Side-chain swaps in a minibinder against a NUDIX hydrolase

The binder covered a stretch of exposed strands on a NUDIX hydrolase from an Acidimicrobiales bacterium, together with the neighboring loops and helix edges. This surface offered prolines, leucines and aromatic rings, bordered by charged groups. The 68-residue minibinder met it with two helices and an acidic N-terminal tail. All structures and binding effects described here were computed and would need confirmation by experiment.

Target sequence: MDRAAGGVVCHDGAVLVVHRPRYDDWSLPKGHLNRGESWEEAALREVREETGVRCAITSAPYPVSYLIASGVPKLVLFYAMAPTKVPKRLAGDPSEVDEVAWWDIADAVRALSYETEREACAALTISHLRRRSSAAS

Starting binder sequence: EKEEEEEDDDEEPKKPTPKEILEAFLELMEEIWKELTRSGVSSSTIIWHLGRIFKRFLKQIKELEEEE

Modelled complex:
Amino acid sequence: MDRAAGGVVCHDGAVLVVHRPRYDDWSLPKGHLNRGESWEEAALREVREETGVRCAITSAPYPVSYLIASGVPKLVLFYAMAPTKVPKRLAGDPSEVDEVAWWDIADAVRALSYETEREACAALTISHLRRRSSAAS
Amino acid sequence: EKEEEEEDDDEEPKKPTPKEILEAFLELMEEIWKELTRSGVSSSTIIWHLGRIFKRFLKQIKELEEEE
Repeated sequence: MDRAAGGVVCHDGAVLVVHRPRYDDWSLPKGHLNRGESWEEAALREVREETGVRCAITSAPYPVSYLIASGVPKLVLFYAMAPTKVPKRLAGDPSEVDEVAWWDIADAVRALSYETEREACAALTISHLRRRSSAAS
Repeated sequence: EKEEEEEDDDEEPKKPTPKEILEAFLELMEEIWKELTRSGVSSSTIIWHLGRIFKRFLKQIKELEEEE
């Protein structure tokens, strides 16, 4: 089983997304767990490494699973996150990511390259985006 | 729109057997149950996630069989 963790970072009605030149896709920040690393630790580390944004986890995980081309199952845990500091201009430049952007939630749910990530984004932004409103409901 | 992300563009020609797929899914269910329980998610919500993932897994298996 292959294991990765990542984040749906929501701020001001937008979600943090990355462009990966190797795959030519737009996706949520995520990556493999290191040996001995917890799921939450990996999610926060991968978001920081790929986007430069420091965050706090604000939800239980949303599980995503699929078969990779070799037939090995992959489990990804996505967490809703809130940034602790939001840079005015995003210019992500890590070796795996060449662009970092804030997309409105509706755009992310429509245009992220992978259906599983569009679904995770939708599920986790309802809880994260309107937490104040949801608490009043 | 792309299909599910491939791990590092794995180009291996090997295909999993149905038994290997089933065993992998059972392992996934156990790990999902464990991690979501640890995070305080209710059993009914965990079952909902497992059902959702099972349906997607079946769709993806069907797509792999069509490639053969």

Each trial applied several swaps to the best design so far, called the parent, and was compared with it. Swaps always refer to the binder, and the hydrolase's residues are marked as the target's.

1. With E4T, E7M, P16L and H49K, predicted binding strength was lower than the parent's. In the tail, T4 lost the hydrogen bond that E4 had made to target T116, while M7 and L16 reached target I68 and L67, respectively. On helix 2, K49 gave up the histidine's contact with target Y62, and binder R52 also lost its hold there. The added nonpolar contacts apparently did not compensate.

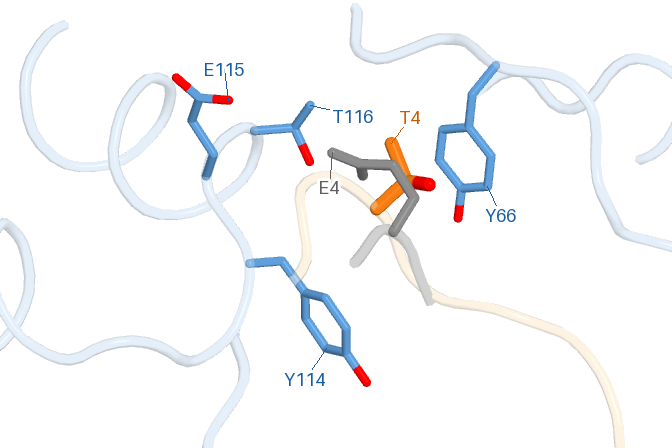
E4T near target Y66, Y114 and T116, with the old side chain gray, the new one orange and target residues blue. Each close-up shows one of several predicted models, with close polar atoms joined by dashes; the description keeps to bonds found in a majority of the models.

2. After K2L, E4M, E5V and V41F, modelled binding deteriorated. The tail lost hydrogen bonds from K2 to the backbone of target Y23 and D24 and from E4 to target T116, as well as the salt bridges from E5 to target R20 and K30. Binder E6 took over those bridges and F41 settled against target A60, so the net loss was hard to assign.

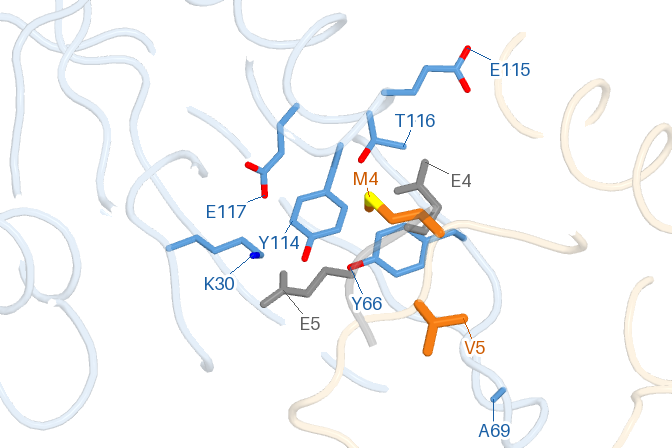
E4M and E5V near target K30, Y66 and T116.

3. The predicted effect of E6I, I32Y, E35F and R52F was strongly unfavorable. The variant could not be placed reliably, leaving its contacts unknown. In the parent, helix 1 had set I32 against target P63 and L75 and hydrogen-bonded E35 to target W39, while R52 on helix 2 had bonded to target Y62. Aromatic rings may have crowded these sites or removed needed polar groups.

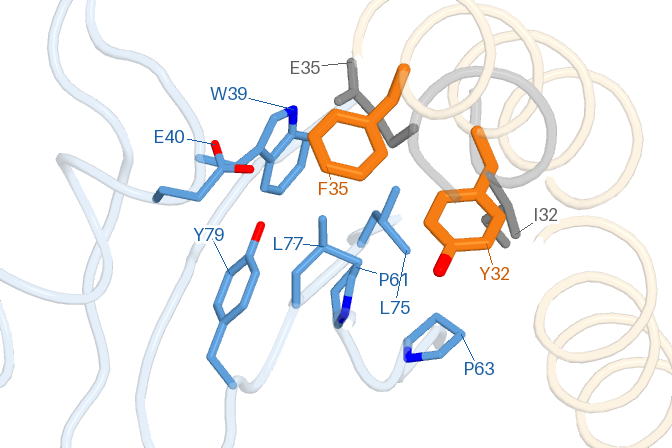
E35F and I32Y near target W39, P63, L75 and L77.

4. The variant with E4I, E5I, K14L and R52W was expected to bind less tightly than the parent. The tail isoleucines could not reproduce the glutamates' hydrogen bond and salt bridges, and L14 only grazed the target. W52 found no stable partner, whereas arginine had lain against target Y62 and hydrogen-bonded to it and to the backbone of target P63.

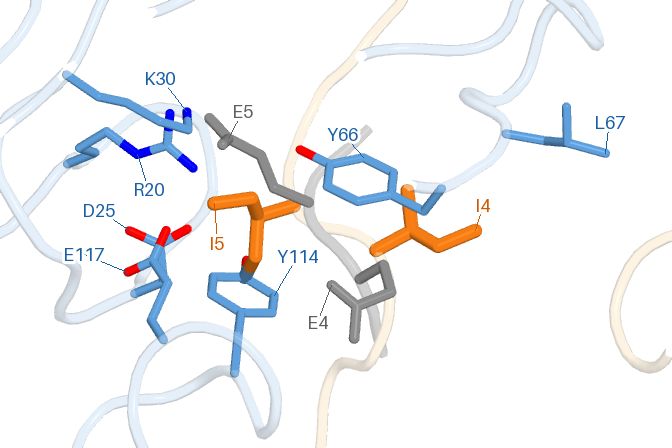
E5I and E4I near target R20, K30 and Y66.

5. Computed binding strength for A24F, H49Q, R52D and R56T fell far below the parent's. F24 still touched target P73, but neither Q49 nor D52 reached target Y62, and T56 lost the arginine's salt bridges to target E115 and E119. Removing positive charge and adding an aspartate beside this acidic patch plausibly contributed.

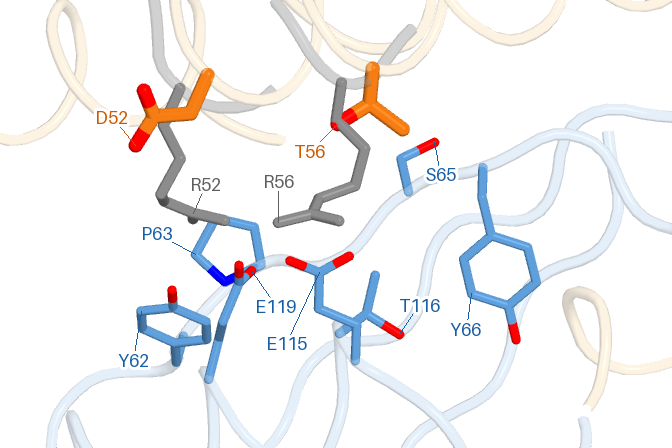
R56T and R52D near target Y62, E115 and E119.

6. Following E6W, P16L, L28V and I53L, predicted binding remained comparable. On helix 1, the shorter V28 kept target P73 but lost target M1, S65 and L75. L53 on helix 2 added target V64, L16 added target L67, and W6 had no lasting contact. Gains and losses may have cancelled.

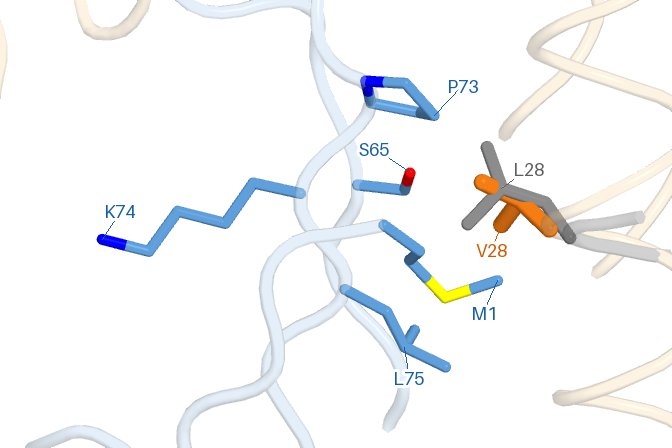
L28V near target M1, S65, P73 and L75.

7. K2I, E3F, E12R and P16H had essentially no computed effect on binding. I2 lost the lysine's hydrogen bonds, F3 stayed free, R12 brushed target A69, and H16 touched target L67 instead of G71. The bonds made by binder K2 therefore seemed dispensable.

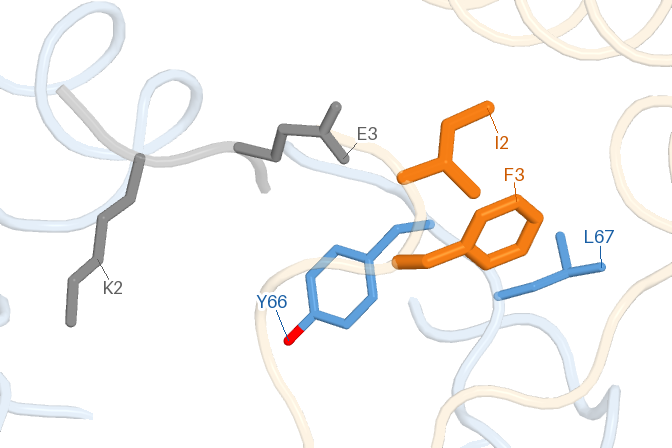
K2I and E3F, with the old binder laid onto the new pose and target Y66 and L67 drawn.

8. Together, D8W, R38H, R52N and R56H were predicted to loosen binding. W8 made no steady contact, and H38 on helix 1 lost the salt bridge to target E40. N52 and H56 both hydrogen-bonded to target E119, but these largely neutral groups probably substituted poorly for arginines that had held target Y62 and paired with the target's glutamates.

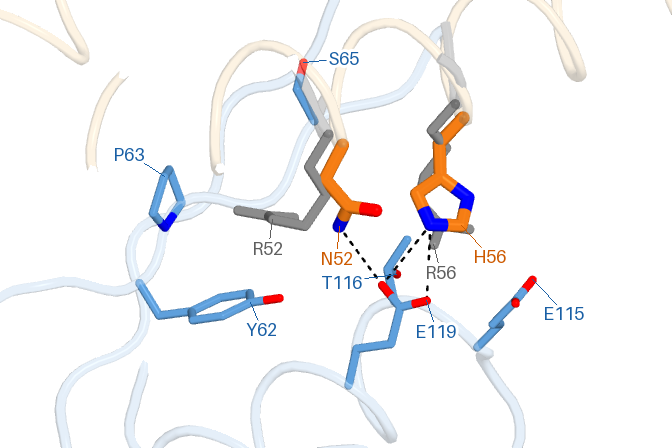
R56H and R52N near target Y62, E115 and E119.

9. With E3L, E7L, I32N and L36H, modelled binding was much weaker than the parent's. Neither tail leucine engaged the target. On helix 1, N32 lost target P63 and bonded to target S65, while H36 stayed against target P61 and P63. Burying polar groups against this nonpolar surface likely cost more than the new hydrogen bond returned.

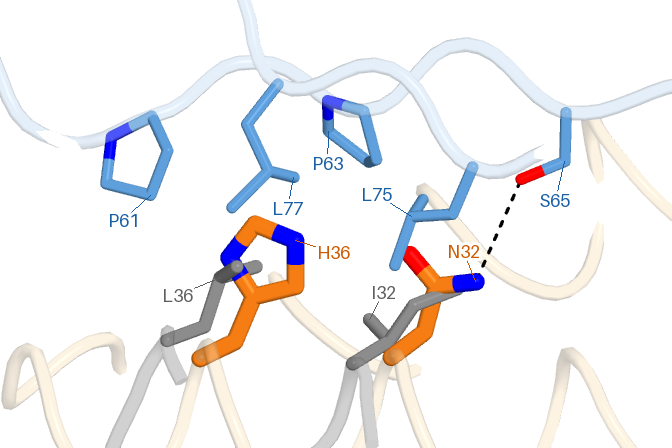
L36H and I32N near target P61, P63 and L75.

10. Predicted binding deteriorated sharply after E4K, L28M, E35Q and L36Y. K4 left target Y66 and T116, Q35 lost the hydrogen bond to target W39, and M28 kept the leucine's partners. Y36 bonded to the backbone of target P61, but the binder shifted and its S39 left that proline, suggesting that tyrosine fitted the site poorly.

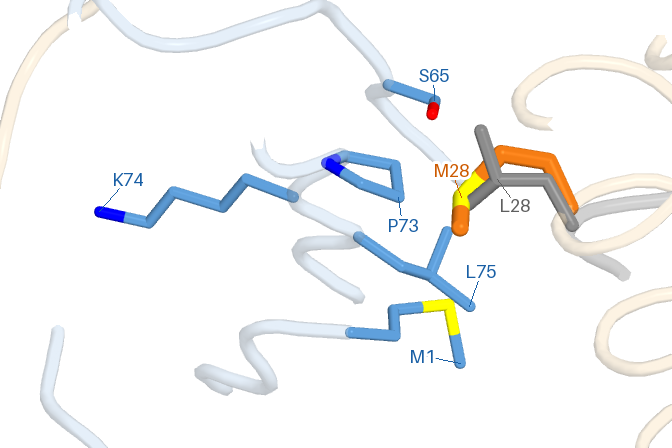
L28M near target M1, S65, P73 and L75.

11. The computed effect of E6Y, E7Q, A24L and L28H was favorable, and this variant became the parent. Y6 only skimmed target Y23, to which the backbone of Q7 bonded. L24 presented a larger nonpolar side chain to target P73, and H28 lay against target P73, K74 and L75. The binder shifted, bringing its I21 onto target P73 and its P16 onto target V72. Fuller coverage there may have helped, although no swap was isolated.

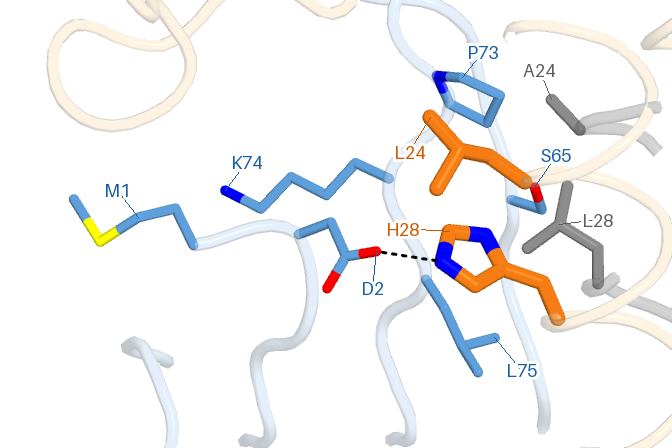
L28H and A24L near target P73, K74 and L75.

12. The variant with E1A, F25H, E35D and L36E was expected to bind far less tightly than its new parent, and it yielded no trustworthy complex. In the parent, E1 had paired with target R118, F25 had been peripheral, E35 had rested on target W39 and L77, and L36 had covered target P61 and P63. A carboxylate facing those prolines was a plausible liability.

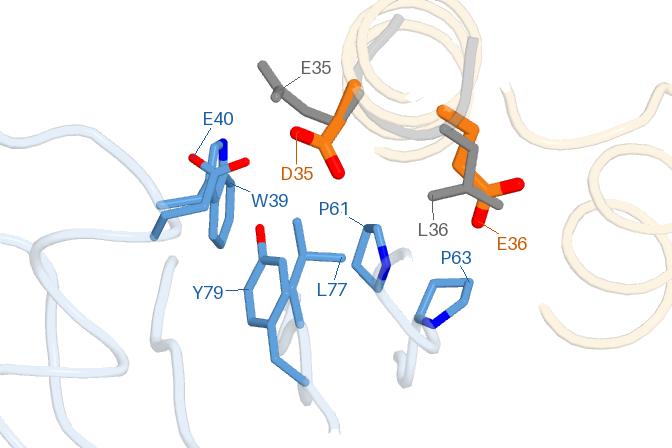
E35D and L36E laid onto the parent's pose, near target W39, P61 and P63.

13. Predicted binding strength for E1H, K2Q, Q7A and D8H was level with the parent's. These tail positions lost their contacts with the target's R118, Y23, D24 and H32, among others, and binder E4 left target Y66. Those interactions apparently contributed little.

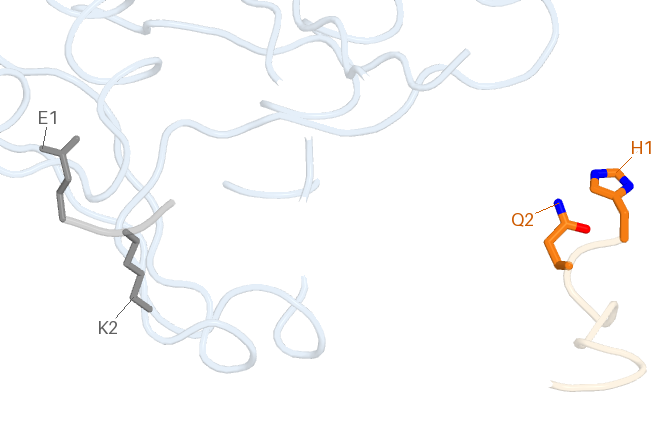
K2Q and E1H, with the old binder laid onto the new pose and no target residue close enough to draw.

14. Modelled binding worsened greatly with E4D, Q7I, D8E and I53R. All of the swapped tail residues disengaged. On helix 2, R53 exchanged target P63 for V64 and S65 and paired with target E119. Binder R52 also paired with that glutamate but lost its stacking on target Y62 and its bond to target P63. Since tail contacts had been expendable in trial 13, the long, charged R53 was the likelier cause.

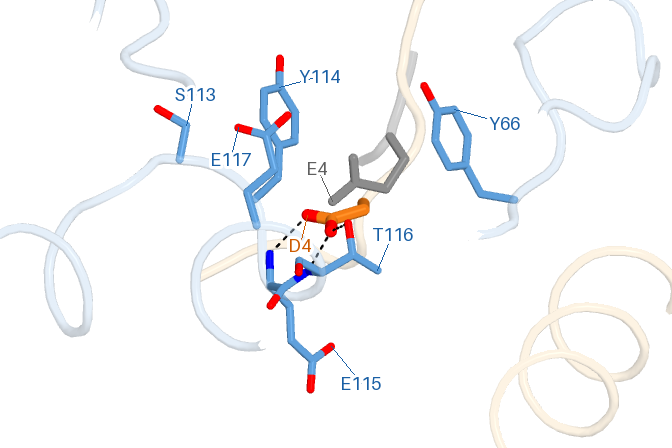
E4D near target Y66, Y114 and E117.

15. E3K, D9E, H28L and Q60D had a favorable predicted effect and were carried forward. The restored L28 again spanned target M1, S65, P73 and L75, a mostly nonpolar site suited to leucine. As the binder shifted, K3 took over from K2 at target Y23 and Y114, and binder E5 bonded to the backbone of target E115. D60 on helix 2 kept the hydrogen bond to the backbone of target L67, while E9 made only glancing contact. The gain could not be credited to one swap.

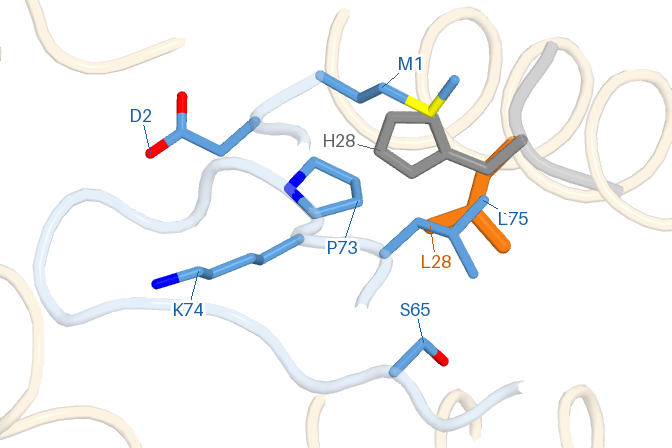
H28L near target M1, S65, P73 and L75.

16. The variant with K3W, E5Y, V41M and I53S was expected to bind about as tightly as the parent. W3 lost the lysine's hydrogen bonds, Y5 moved from around target T116 to target I68 and A69, and M41 stayed marginal. S53 hydrogen-bonded to target S65, suggesting that a small polar residue could serve in place of isoleucine.

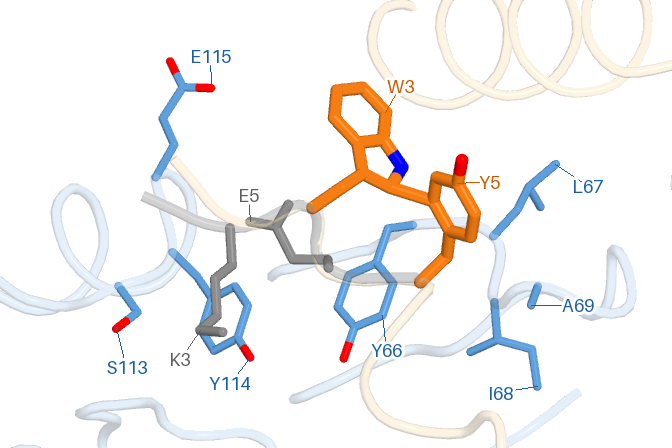
E5Y and K3W near target Y66, I68, A69 and Y114.

17. Computed binding strength for K2W, E12N, H49W and F57M was below the parent's. W2 bonded to the backbone of target R110, N12 kept target V72 but not S70, and W49 retained the histidine's partners. On helix 2, M57 lost the phenylalanine's contact with target L67. That loss, and the withdrawal of binder E5 from target Y66, Y114 and E115, may have outweighed the gains.

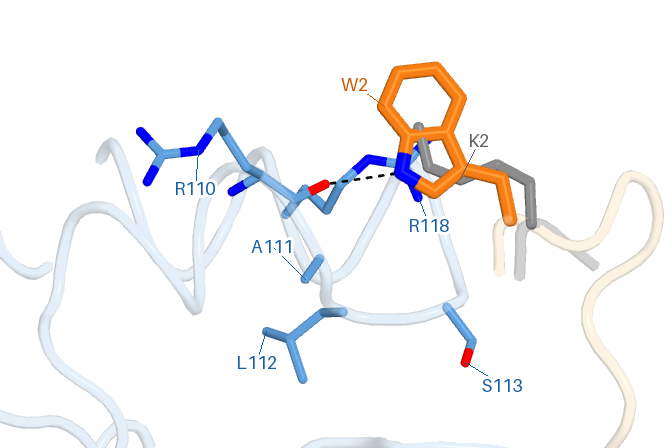
K2W near target R110, S113 and R118.

18. After D10E, E27L, E35N and R56Q, predicted binding declined steeply. Positions 10, 27 and 56 were peripheral before and after, and N35 still touched target W39 and L77, even hydrogen-bonding to the tryptophan. The binder shifted and its E5 lost several partners, but the contacts did not explain so large a drop.

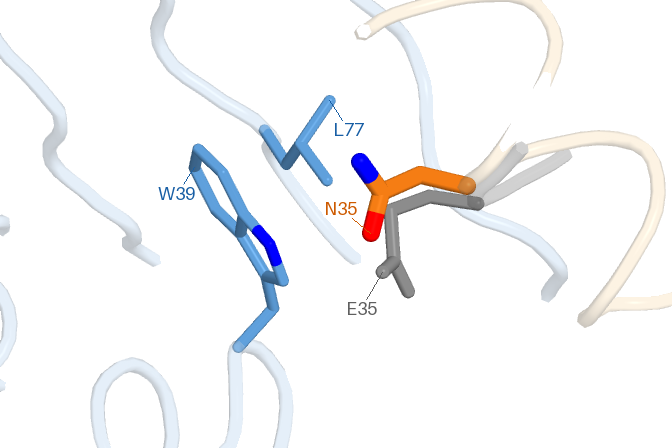
E35N near target W39 and L77.

19. The modelled effect of E1I, K3M, I32M and D60E was neutral. I1 was free, and M3 lost the lysine's bonds while binder K2 regained target Y23. M32 covered target P63 and L75 as isoleucine had, and E60 kept the backbone bond to target L67 while adding target Y66. These conservative helix swaps seemed to preserve the fit.

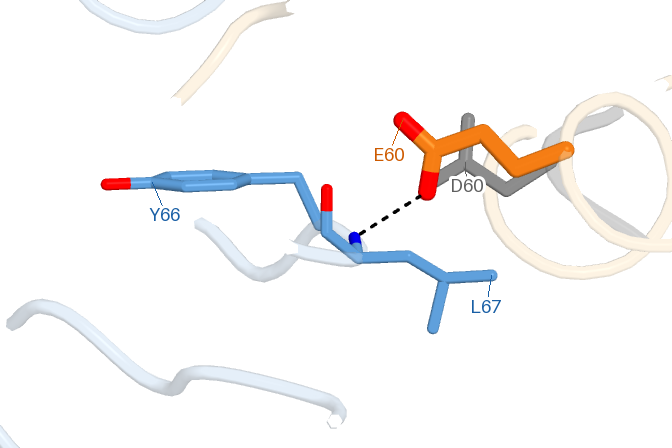
D60E near target Y66 and L67.

The best design was the one from trial 15. It differed from the start by E3K, E6Y, E7Q, D9E, A24L and Q60D, and had stronger predicted binding and a confidently modelled interface.

Final binder sequence: EKKEEYQDEDEEPKKPTPKEILELFLELMEEIWKELTRSGVSSSTIIWHLGRIFKRFLKDIKELEEEE

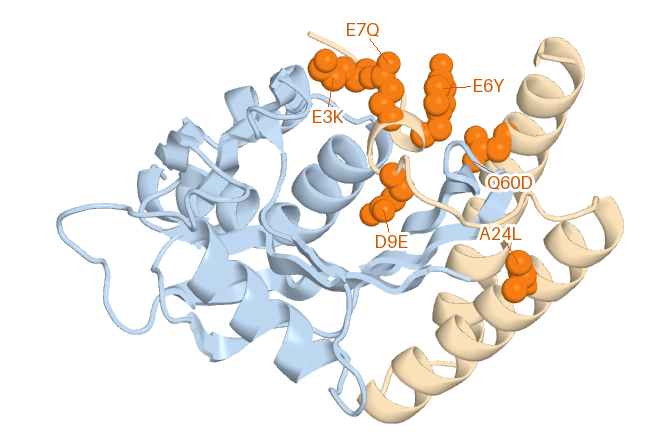
The whole final complex, with the target pale blue, the binder pale orange and side chains that differ from the start as orange spheres.

Because swaps always came in groups, the preferences of single positions remained inferences. The predictions favored a nonpolar face on helix 1: leucine at 24 against target P73, leucine at 28 across target P73 and L75, isoleucine or methionine at 32 against target P63 and L75, and leucine at 36 over target P61 and P63. They also favored keeping E35 beside target W39 and L77. Every variant that changed binder position 35 or 36 was predicted to bind much more weakly.

On helix 2, the predictions favored H49 and R52 at target Y62 and P63, arginine at 56 near the target's acidic E115 and E119, phenylalanine at 57 on target L67, and a side chain at 60 able to hydrogen-bond to that leucine's backbone. Position 53 accepted isoleucine, leucine or serine. The tail rearranged readily and tolerated many swaps, although every variant that replaced E4 scored as a weaker predicted binder, and nonpolar additions there brought no evident benefit. The changes to avoid were polar or aromatic residues at 32 and 36, arginine at 53, and removal of the arginines at 52 and 56.